# An antibody Fv against a Panacea domain-containing protein

The target, a Panacea domain-containing protein from Eubacteriales: MSNNKWYNLKCLFLNITYMNGSGEMFYAKYDAMDVAEYVLWFCETMRNRPISNLRLQKILYYIQGSYLSDFDEPIFDNKIEAWTYGPVVPDVYYSYNSFVGNKITGVVSDGSLFDSSEIYLIQEVIDAKINIPVWDLVEDTHNEMPWRMNYQEGKKVVIPTLDIKDFFDNN

The starting Fv (heavy chain H: and light chain L:, each numbered sequentially; target residues carry no prefix): VH: QVQLQQPGTDLVKPGASVKLSCKASGYPLLFFEMHWVKQRPGQGLEWIGNIFLDNGFTNQNEKFKNKATLTVDKSSSTAYMHLSSLTSEDSAVYYCAIDDFYIDYWGQGTTLTVSS VL: DIVMTQSQKFMSTSVGDRVSVTCKASQNVKGVLAWYQQKPGQSPKALIYSASNRESGVPDRFTGSGSGTDFTLTISDVQSEDLTEYFCEQSYSSPITFGGGTKLEIK

Here is the predicted structure of the unmutated complex.
């Protein structure tokens, strides 16, 4: 008897458990760092517009939301937290701390990790957000339910994945 | 629209110090980098450095590390550049500017004259 | 430091002409290059970002091209207000550096 049936049931149970209003961890196909490396590479190489860590965090949030809406599952299971300047993926944020506020350059990505529909979604989000001034991006996230409902001054509260999906499904 | 206000002129003696100001308005300052650029008469542009207005972190051209010090006062939305030990080589127009990807909003510049 | 070279300090042209201003980087800057216009007594004004993208409000007659180390600003159908100075700028690598400038003059 193959273990594939047991893994599928376990994955479904974990997804149901974490998506039923808790908004904690759930299963995803990729790590947020894989997505981040592709975003950084694409911005620098295909758009000639290297981006800062702050802009990277906003783009990752919108990729996650768009993916949740289009595919009914997350692209990554890394937590997104509500920080002072909007949604942040801490696992990615701390990986690029050495750049401080500077543009992140020199990242290589193979791109072959993602299929064509996933690449299309990622690129569409980048192109929709890359030309928005970063202060407007931050303000946009402040006016959206996922951040607004979960932000607490002085804390770094996890934004439930279901809050993100609900917002993107209806917008 | 972003607006950057700089004093038009300043006249100083050699050996003195000066503090040039750049007041920003029209956008939240927490997300801007303020750049400082030097232009001597009839010369090209030299980047002095930048400062992040939300936390005061700076990047500085090594050429100016012993000449210029960049600071910010968040409460007044004003960036400052302190120039020390002035010589005639410091006579120039000094621009403040902001960017999000490239330097795209410039102040009108302060003409600094260092006269013996 | 990446040196940005504009080999022509002056260029003569006429209203209605097509002119190209060149800029060469001493190292690969990918496409992280901007073009500025500066009129006498004024601060620089951004025209082109990311080598080829026009700033909002910049007329279609301004086009940017190139990548890596060799870049060109082309002005088609030159107007009298275009007879001024142009600088390139790289912001790929710190410190930010500018070209020496190219002044367009009436022929």
């Amino acid at each position: 008897m193959s273990n594939n049936k047991w893994y599928n049931l376990k994955c479904l149970f974990l997804n149901i458990t974490y998506m039923n209003g808790s908004g904690e961890m759930f299963y995803a196909k990729y790590d947020a760092m894989d997505v981040a490396e592709y975003v950084l590479w694409f911005c620098e190489t295909m758009r000639n517009r290297p981006i800062s860590n702050l802009r990277l965090q906003k783009i990752l949030y919108y990729i996650q939301g768009s993916y949740l809406s289009d595919f009914d599952e997350p692209i990554f299971d890394n937590k997104i937290e509500a920080w002072t300047y909007g949604p942040v993926v801490p696992d990615v944020y701390y990986s690029y701390n050495s750049f401080v506020g500077n543009k992140i350059t020199g990242v290589v990505s193979d791109g072959s990790l993602f299929d064509s529909s996933e690449i299309y979604l990622i690129q569409e989000v980048i192109d929709a957000k890359i030309n928005i001034p970063v202060w407007d991006l931050v303000e946009d996230t402040h006016n959206e339910m996922p951040w607004r409902m979960n932000y607490q001054e002085g804390k770094k509260v996890v934004i439930p994945t279901l809050d993100i999906k609900d917002f993107f499904d209806n917008n | 629209q972003v607006q950057l206000q700089q004093p038009g002129t300043d006249l100083v003696k050699p050996g003195a110090s000066v503090k040039l100001s750049c007041k920003a308005s029209g956008y939240p300052l927490l997300f801007f980098e303020m750049h400082w650029v030097k232009q001597r008469p009839g010369q090209g542009l030299e980047w002095i450095g930048n400062i992040f207005l939300d936390n005061g972190f700076t990047n500085q051209n090594e050429k100016f590390k012993n000449k210029a010090t960049l600071t910010v006062d968040k409460s007044s939305s004003t960036a400052y550049m302190h120039l020390s030990s002035l010589t005639s080589e410091d006579s120039a127009v000094y621009y403040c500017a902001i960017d999000d990807f490239y330097i795209d909003y410039w102040g009108q510049g302060t003409t600094l004259t260092v006269s013996s | 430091d990446i040196v940005m070279t504009q080999s022509q300090k002056f260029m003569s042209t006429s209203v209605g002409d097509r002119v190209s201003v060149t800029c060469k980087a001493s190292q690969n800057v990918k496409g992280v290059l901007a073009w500025y216009q500066q009129k006498p007594g004024q601060s620089p004004k951004a025209l082109i970002y990311s080598a080829s993208n026009r700033e909002s409000g910049v007329p279609d007659r301004f086009t940017g091209s190139g990548s890596g180390t060799d870049f060109t600003l082309t002005i088609s159908d030159v107007q009298s207000e275009d007879l001024t100075e142009y600088f390139c700028e790289q912001s790929y690598s710190s410190p930010i550096t500018f070209g020496g400038g190219t002044k367009l003059e009436i022929k």

All structures and binding changes here were predicted by computation, not measured.

## Round 1: H:Y27F, H:F31N, H:F57L, L:Y92R

H:Y27 and H:F31 lay against W135, the latter also reaching Y85 and V138. H:F57 rested on V100, and L:Y92 hydrogen-bonded to E44. Predicted binding was far weaker with the four replaced, and no reliable pose emerged. Losing three aromatic rings at once probably removed too much contact surface.

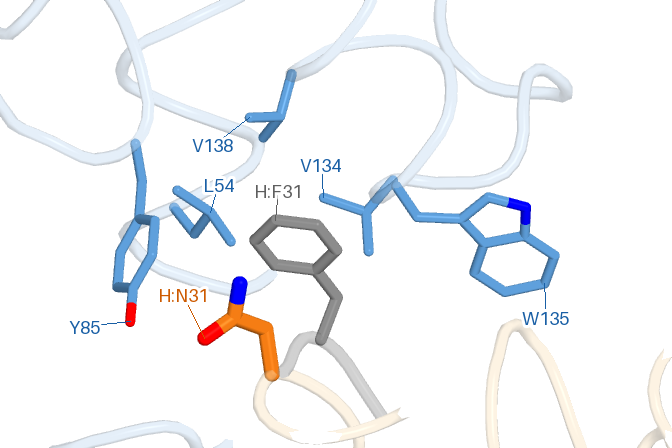
H:F31N overlaid on the earlier pose near Y85, W135 and V138, with the old side chain gray, the new one orange and target residues blue. Throughout, dashed lines are the polar contacts of just the one model drawn; the text counts only contacts that most of the models share.

## Round 2: H:N59I, H:F101L, L:S50L

H:N59 hydrogen-bonded to N102 and L:S50 to the N48 backbone, while H:F101 sat among R49, I51, R55 and I130. The calculation strongly disfavored these mutations and could not place the antibody with confidence. Isoleucine and leucine side chains cannot hydrogen-bond, so the two polar contacts were plausible casualties.

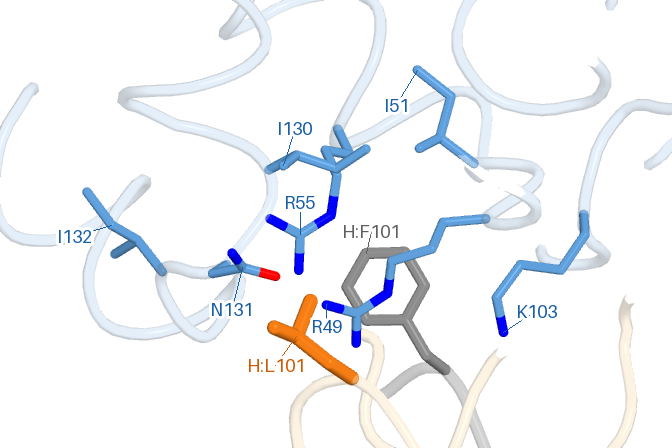
H:F101L overlaid on the earlier pose among R49, I51, R55 and I130.

## Round 3: H:L30I, H:F32G, H:E33L, H:D100N

H:L30 grazed Y85, H:E33 grazed G101, and H:F32 leaned on W135. H:D100, in CDR-H3, formed a salt bridge with R55 and a hydrogen bond to the V134 backbone. The set was predicted to impair binding severely, leaving the pose uncertain. Neutralizing the aspartate and deleting the ring were the likeliest costs.

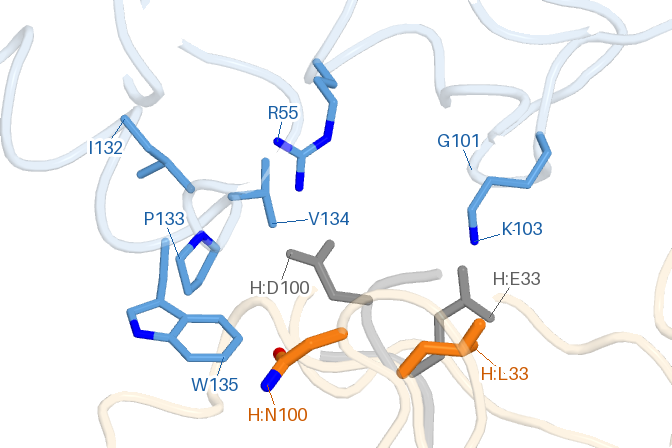
H:D100N and H:E33L overlaid on the earlier pose near R55, G101 and V134.

## Round 4: H:L30D, H:F57Y, L:S94N

H:L30 in CDR-H1 only brushed Y85, H:F57 in CDR-H2 covered V100, and L:S94 had no stable partner. Together, the mutations were predicted to boost binding, and all were carried forward.

H:D30 now packed against Y85 and hydrogen-bonded to it, H:Y57 kept the V100 contact, and L:N94 still had no steady partner. The new bond was the most visible explanation, though the aspartate was not tested alone.

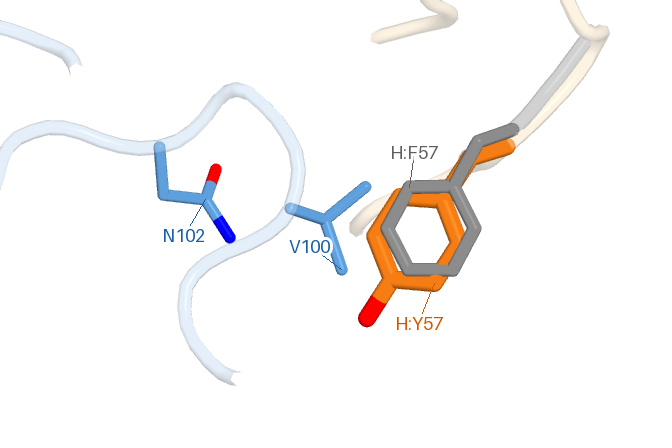
H:F57Y beside V100 and N102.

## Round 5: H:D100Y, L:G31H, L:V32E

H:D100 paired with R55, the L:G31 backbone hydrogen-bonded to N48, and L:V32 touched P50. Predicted binding fell far below that of the best design so far, with no dependable pose. Tyrosine could not replace the salt bridge, and the larger CDR-L1 residues may have crowded the N48–P50 loop.

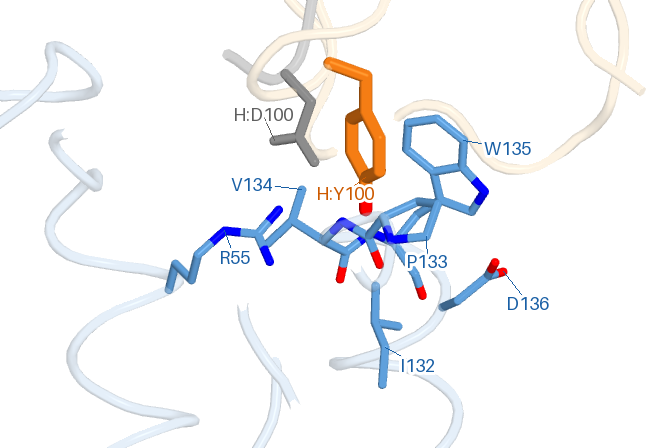
H:D100Y overlaid on the earlier pose near R55 and V134.

## Round 6: H:D30V, L:G31T, L:Y49E

These mutations replaced H:D30, bonded to Y85; L:G31, bonded to N48; and the framework residue L:Y49, which lay against R49. They were predicted to destabilize the complex greatly, and its geometry was unresolved. Valine gave up a side-chain hydrogen bond, and glutamate, although opposite in charge to R49, perhaps could not substitute for a flat ring.

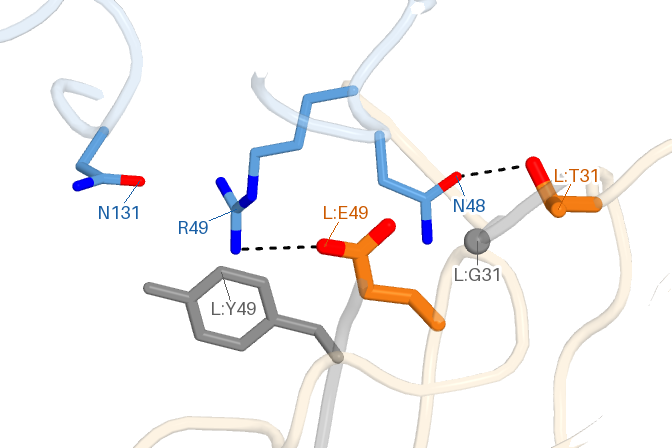
L:Y49E and L:G31T near N48, R49 and N131.

## Round 7: H:F31V, H:F101Q, L:K30L

H:F31 contacted the Y85/W135 patch, H:F101 lay between R49 and R55, and L:K30 formed a salt bridge with E44. This combination was heavily disfavored by the calculation and yielded no trustworthy pose. Leucine could not pair with E44, and valine probably covered less of the aromatic patch.

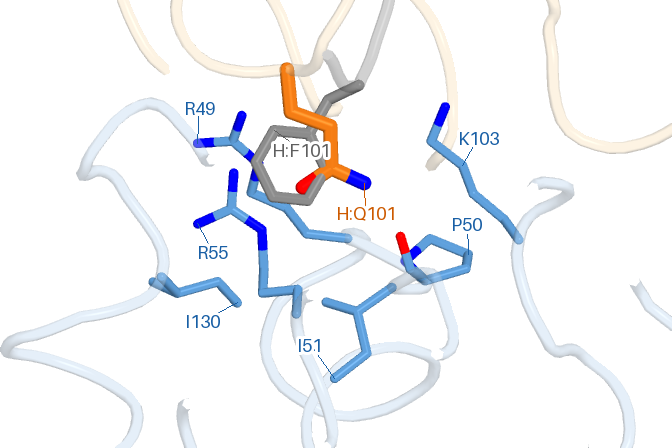
H:F101Q overlaid on the earlier pose near R49, I51 and R55.

## Round 8: H:Y57K, L:G31S, L:V32Y, L:N53Y

H:Y57 rested on V100, L:G31 and L:V32 met N48 and P50, and L:N53 made no lasting contact. The mutations were predicted to diminish binding sharply. Without a credible pose the cause stayed open, but added bulk in CDR-L1 was again a suspect.

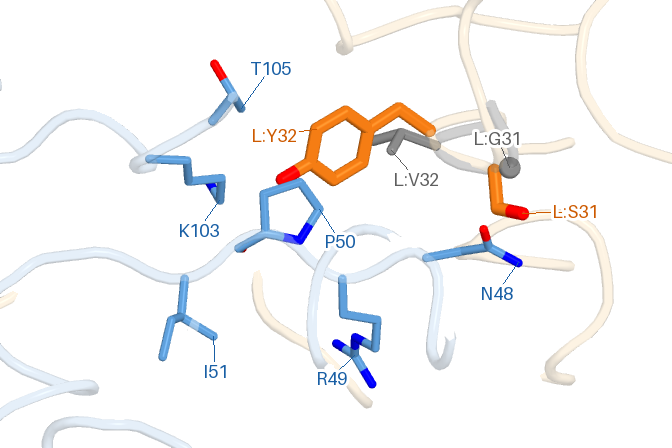
L:V32Y and L:G31S overlaid on the earlier pose near N48, R49 and P50.

## Round 9: H:N59Q, L:K30R, L:Y92F

All three original residues made polar contacts: H:N59 with N102, and L:K30 and L:Y92 with E44. Conservative as the mutations were, predicted binding was much weaker, and the antibody found no well-defined position. Phenylalanine lacked the hydroxyl for E44, and glutamine may have been too long for the N102 bond.

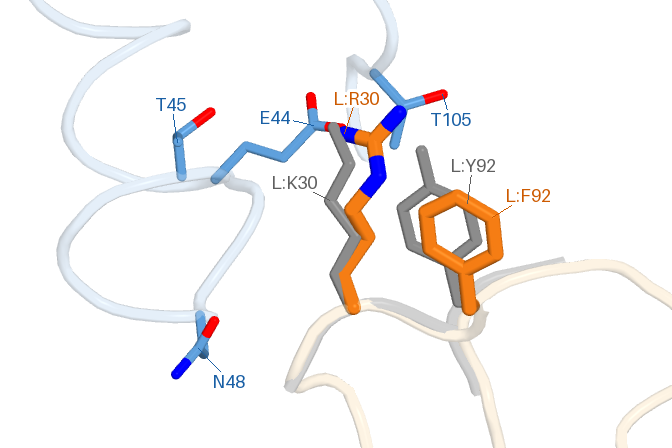
L:K30R and L:Y92F overlaid on the earlier pose near E44 and T105.

## Round 10: H:E33L, H:F101G, L:P95L, L:I96L

H:E33 skimmed G101 and K103, H:F101 packed against R49, I51, R55 and I130, and L:P95 and L:I96 in CDR-L3 had no consistent target contact. The four mutations were predicted to improve binding greatly, and this became the best design so far.

The H:G101 backbone hydrogen-bonded to K103, H:L33 lightly touched G101 and N102, and the CDR-L3 pair still made no steady contact. Elsewhere, H:D100 gained a backbone hydrogen bond to R49, L:Y49 bonded to N131, and H:P28 settled on W135. Glycine may have let CDR-H3 seat more closely, trading packing for backbone bonds, although no mutation was isolated. H:E33L had also appeared in round 3, so it was probably not the main problem there.

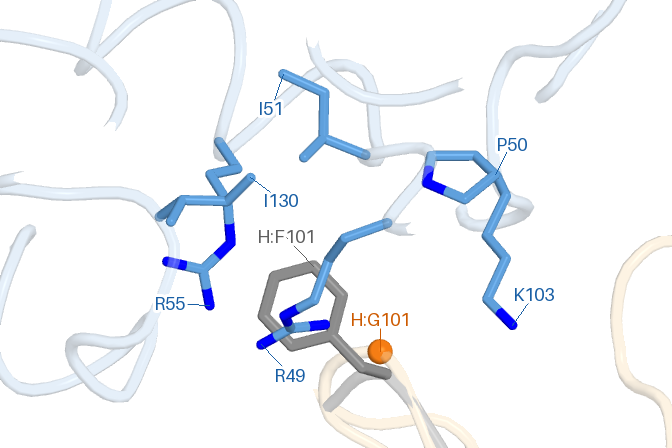
H:F101G near R49, I51, R55 and K103.

## Round 11: H:D30L, H:Y57K, H:G101D

H:D30 bonded to Y85, H:Y57 covered V100, and the H:G101 backbone held K103. Changing them was predicted to weaken binding substantially.

H:D101 kept the K103 bond and added a salt bridge to R55 and a hydrogen bond to S52. However, H:L30 held Y85 only through its backbone, and H:K57 scarcely reached V100. The H:F31–W135, H:N59–N102 and H:D100–R49 contacts also disappeared. These scattered losses apparently outweighed the new bonds and some extra packing by H:L33 and L:V32.

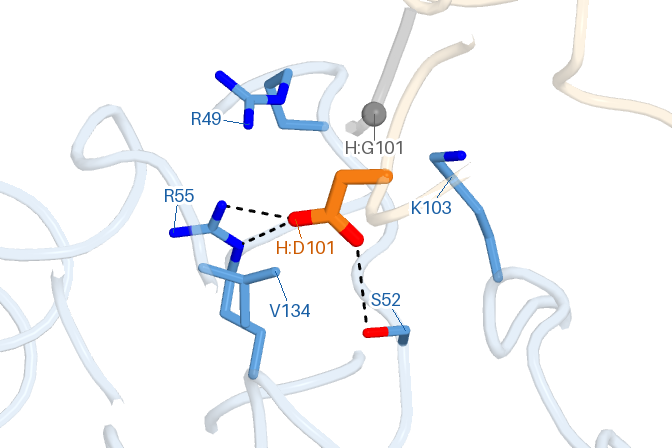
H:G101D near S52, R55 and K103.

## Round 12: H:P28L, H:F31I, H:N59L, L:G31L

H:P28 and H:F31 shared W135, with H:F31 also touching L54 and Y85. H:N59 bonded to N102, and L:G31 to N48. The calculation disfavored the variant by a wide margin.

The pose shifted. H:L28 spread across Y85, W135, V138 and H142, and L:L31 packed against N48 and R49 while keeping a backbone bond. But H:I31 lost W135, H:L59 hardly met N102, and H:D100 lost its bonds to R49, R55 and V134. The added hydrophobic bulk seemed to have pulled the antibody off its polar anchor.

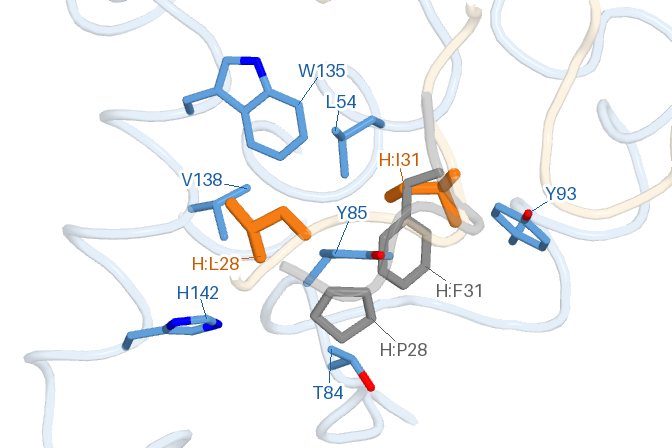
H:F31I and H:P28L near Y85, W135 and H142, with the old binder overlaid on the new pose.

## Round 13: H:L33I, L:G31Y, L:S50Y

H:L33 lightly touched G101 and N102, while L:G31 and L:S50 both hydrogen-bonded to N48. Predicted binding dropped steeply, and no convincing pose remained. Two tyrosines were probably too large for positions so close to N48.

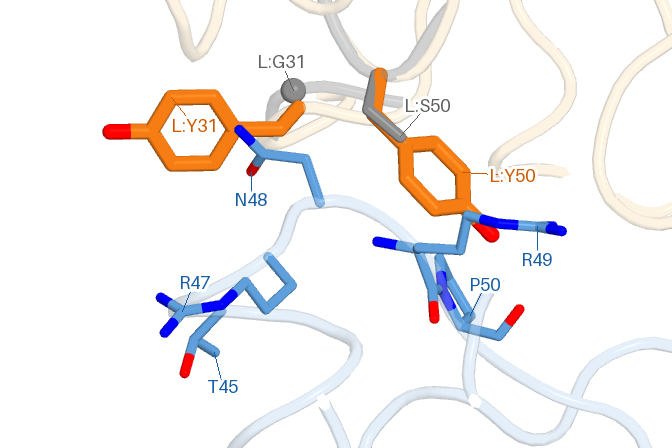
L:S50Y and L:G31Y overlaid on the earlier pose around N48.

## Round 14: H:Y27W, H:D100E, L:K30R

H:Y27 lay on W135, H:D100 bonded to R49, R55 and V134, and L:K30 paired with E44. Predicted binding was essentially unchanged, so the mutations were not kept.

H:W27 and H:E100 preserved those contacts and both reached P133, while L:R30 retained the salt bridge. Conserving charge and aromatic character apparently sufficed. The tolerance of L:K30R here suggested that round 9's loss came from H:N59Q or L:Y92F.

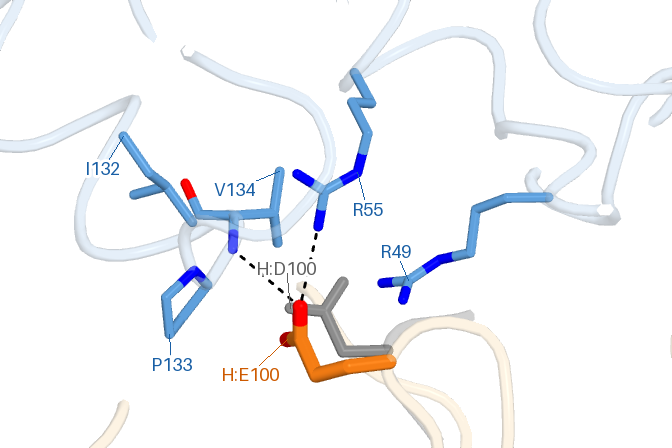
H:D100E near R49, R55, P133 and V134.

## The final design

The best design overall came from round 10: VH: QVQLQQPGTDLVKPGASVKLSCKASGYPLDFFLMHWVKQRPGQGLEWIGNIFLDNGYTNQNEKFKNKATLTVDKSSSTAYMHLSSLTSEDSAVYYCAIDDGYIDYWGQGTTLTVSS VL: DIVMTQSQKFMSTSVGDRVSVTCKASQNVKGVLAWYQQKPGQSPKALIYSASNRESGVPDRFTGSGSGTDFTLTISDVQSEDLTEYFCEQSYSNLLTFGGGTKLEIK

It carried H:L30D, H:E33L, H:F57Y, H:F101G, L:S94N, L:P95L and L:I96L. Its interface was modelled with confidence, and its predicted binding was far stronger than that of the starting Fv.

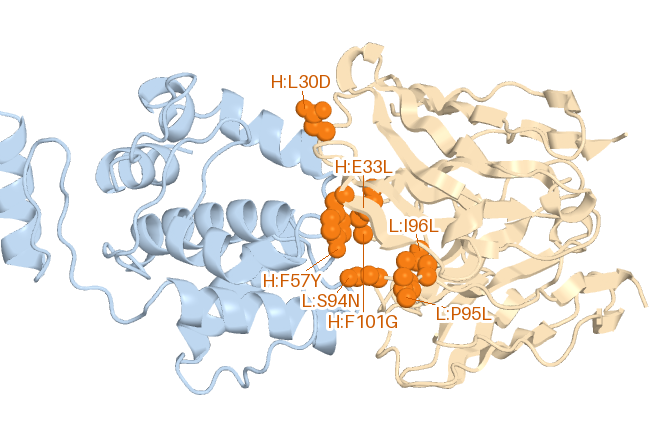
The final complex, with the target pale blue, the binder pale orange and side chains that differ from the start as orange spheres.

## What the predictions favored

Because mutations always came in groups, these preferences remain inferences. The predictions favored an acidic residue at H:100 for R55, with glycine beside it at H:101 bonding to K103 through its backbone. Around W135, Y85 and V134 they favored aromatics at H:27, H:31 and H:32, proline at H:28 and aspartate at H:30. The V100–N102 loop suited an aromatic at H:57 and asparagine at H:59.

On the light chain, E44 was best served by lysine or arginine at L:30 and tyrosine at L:92. The N48–P50 loop suited small residues at L:31, L:32 and L:50, with tyrosine at L:49 against R49 and N131.

The changes to avoid were removing the charge at H:100 or L:30, enlarging L:G31, and trading hydrogen bonds for hydrophobic bulk. New contacts did not improve predicted binding when established ones were lost along the way.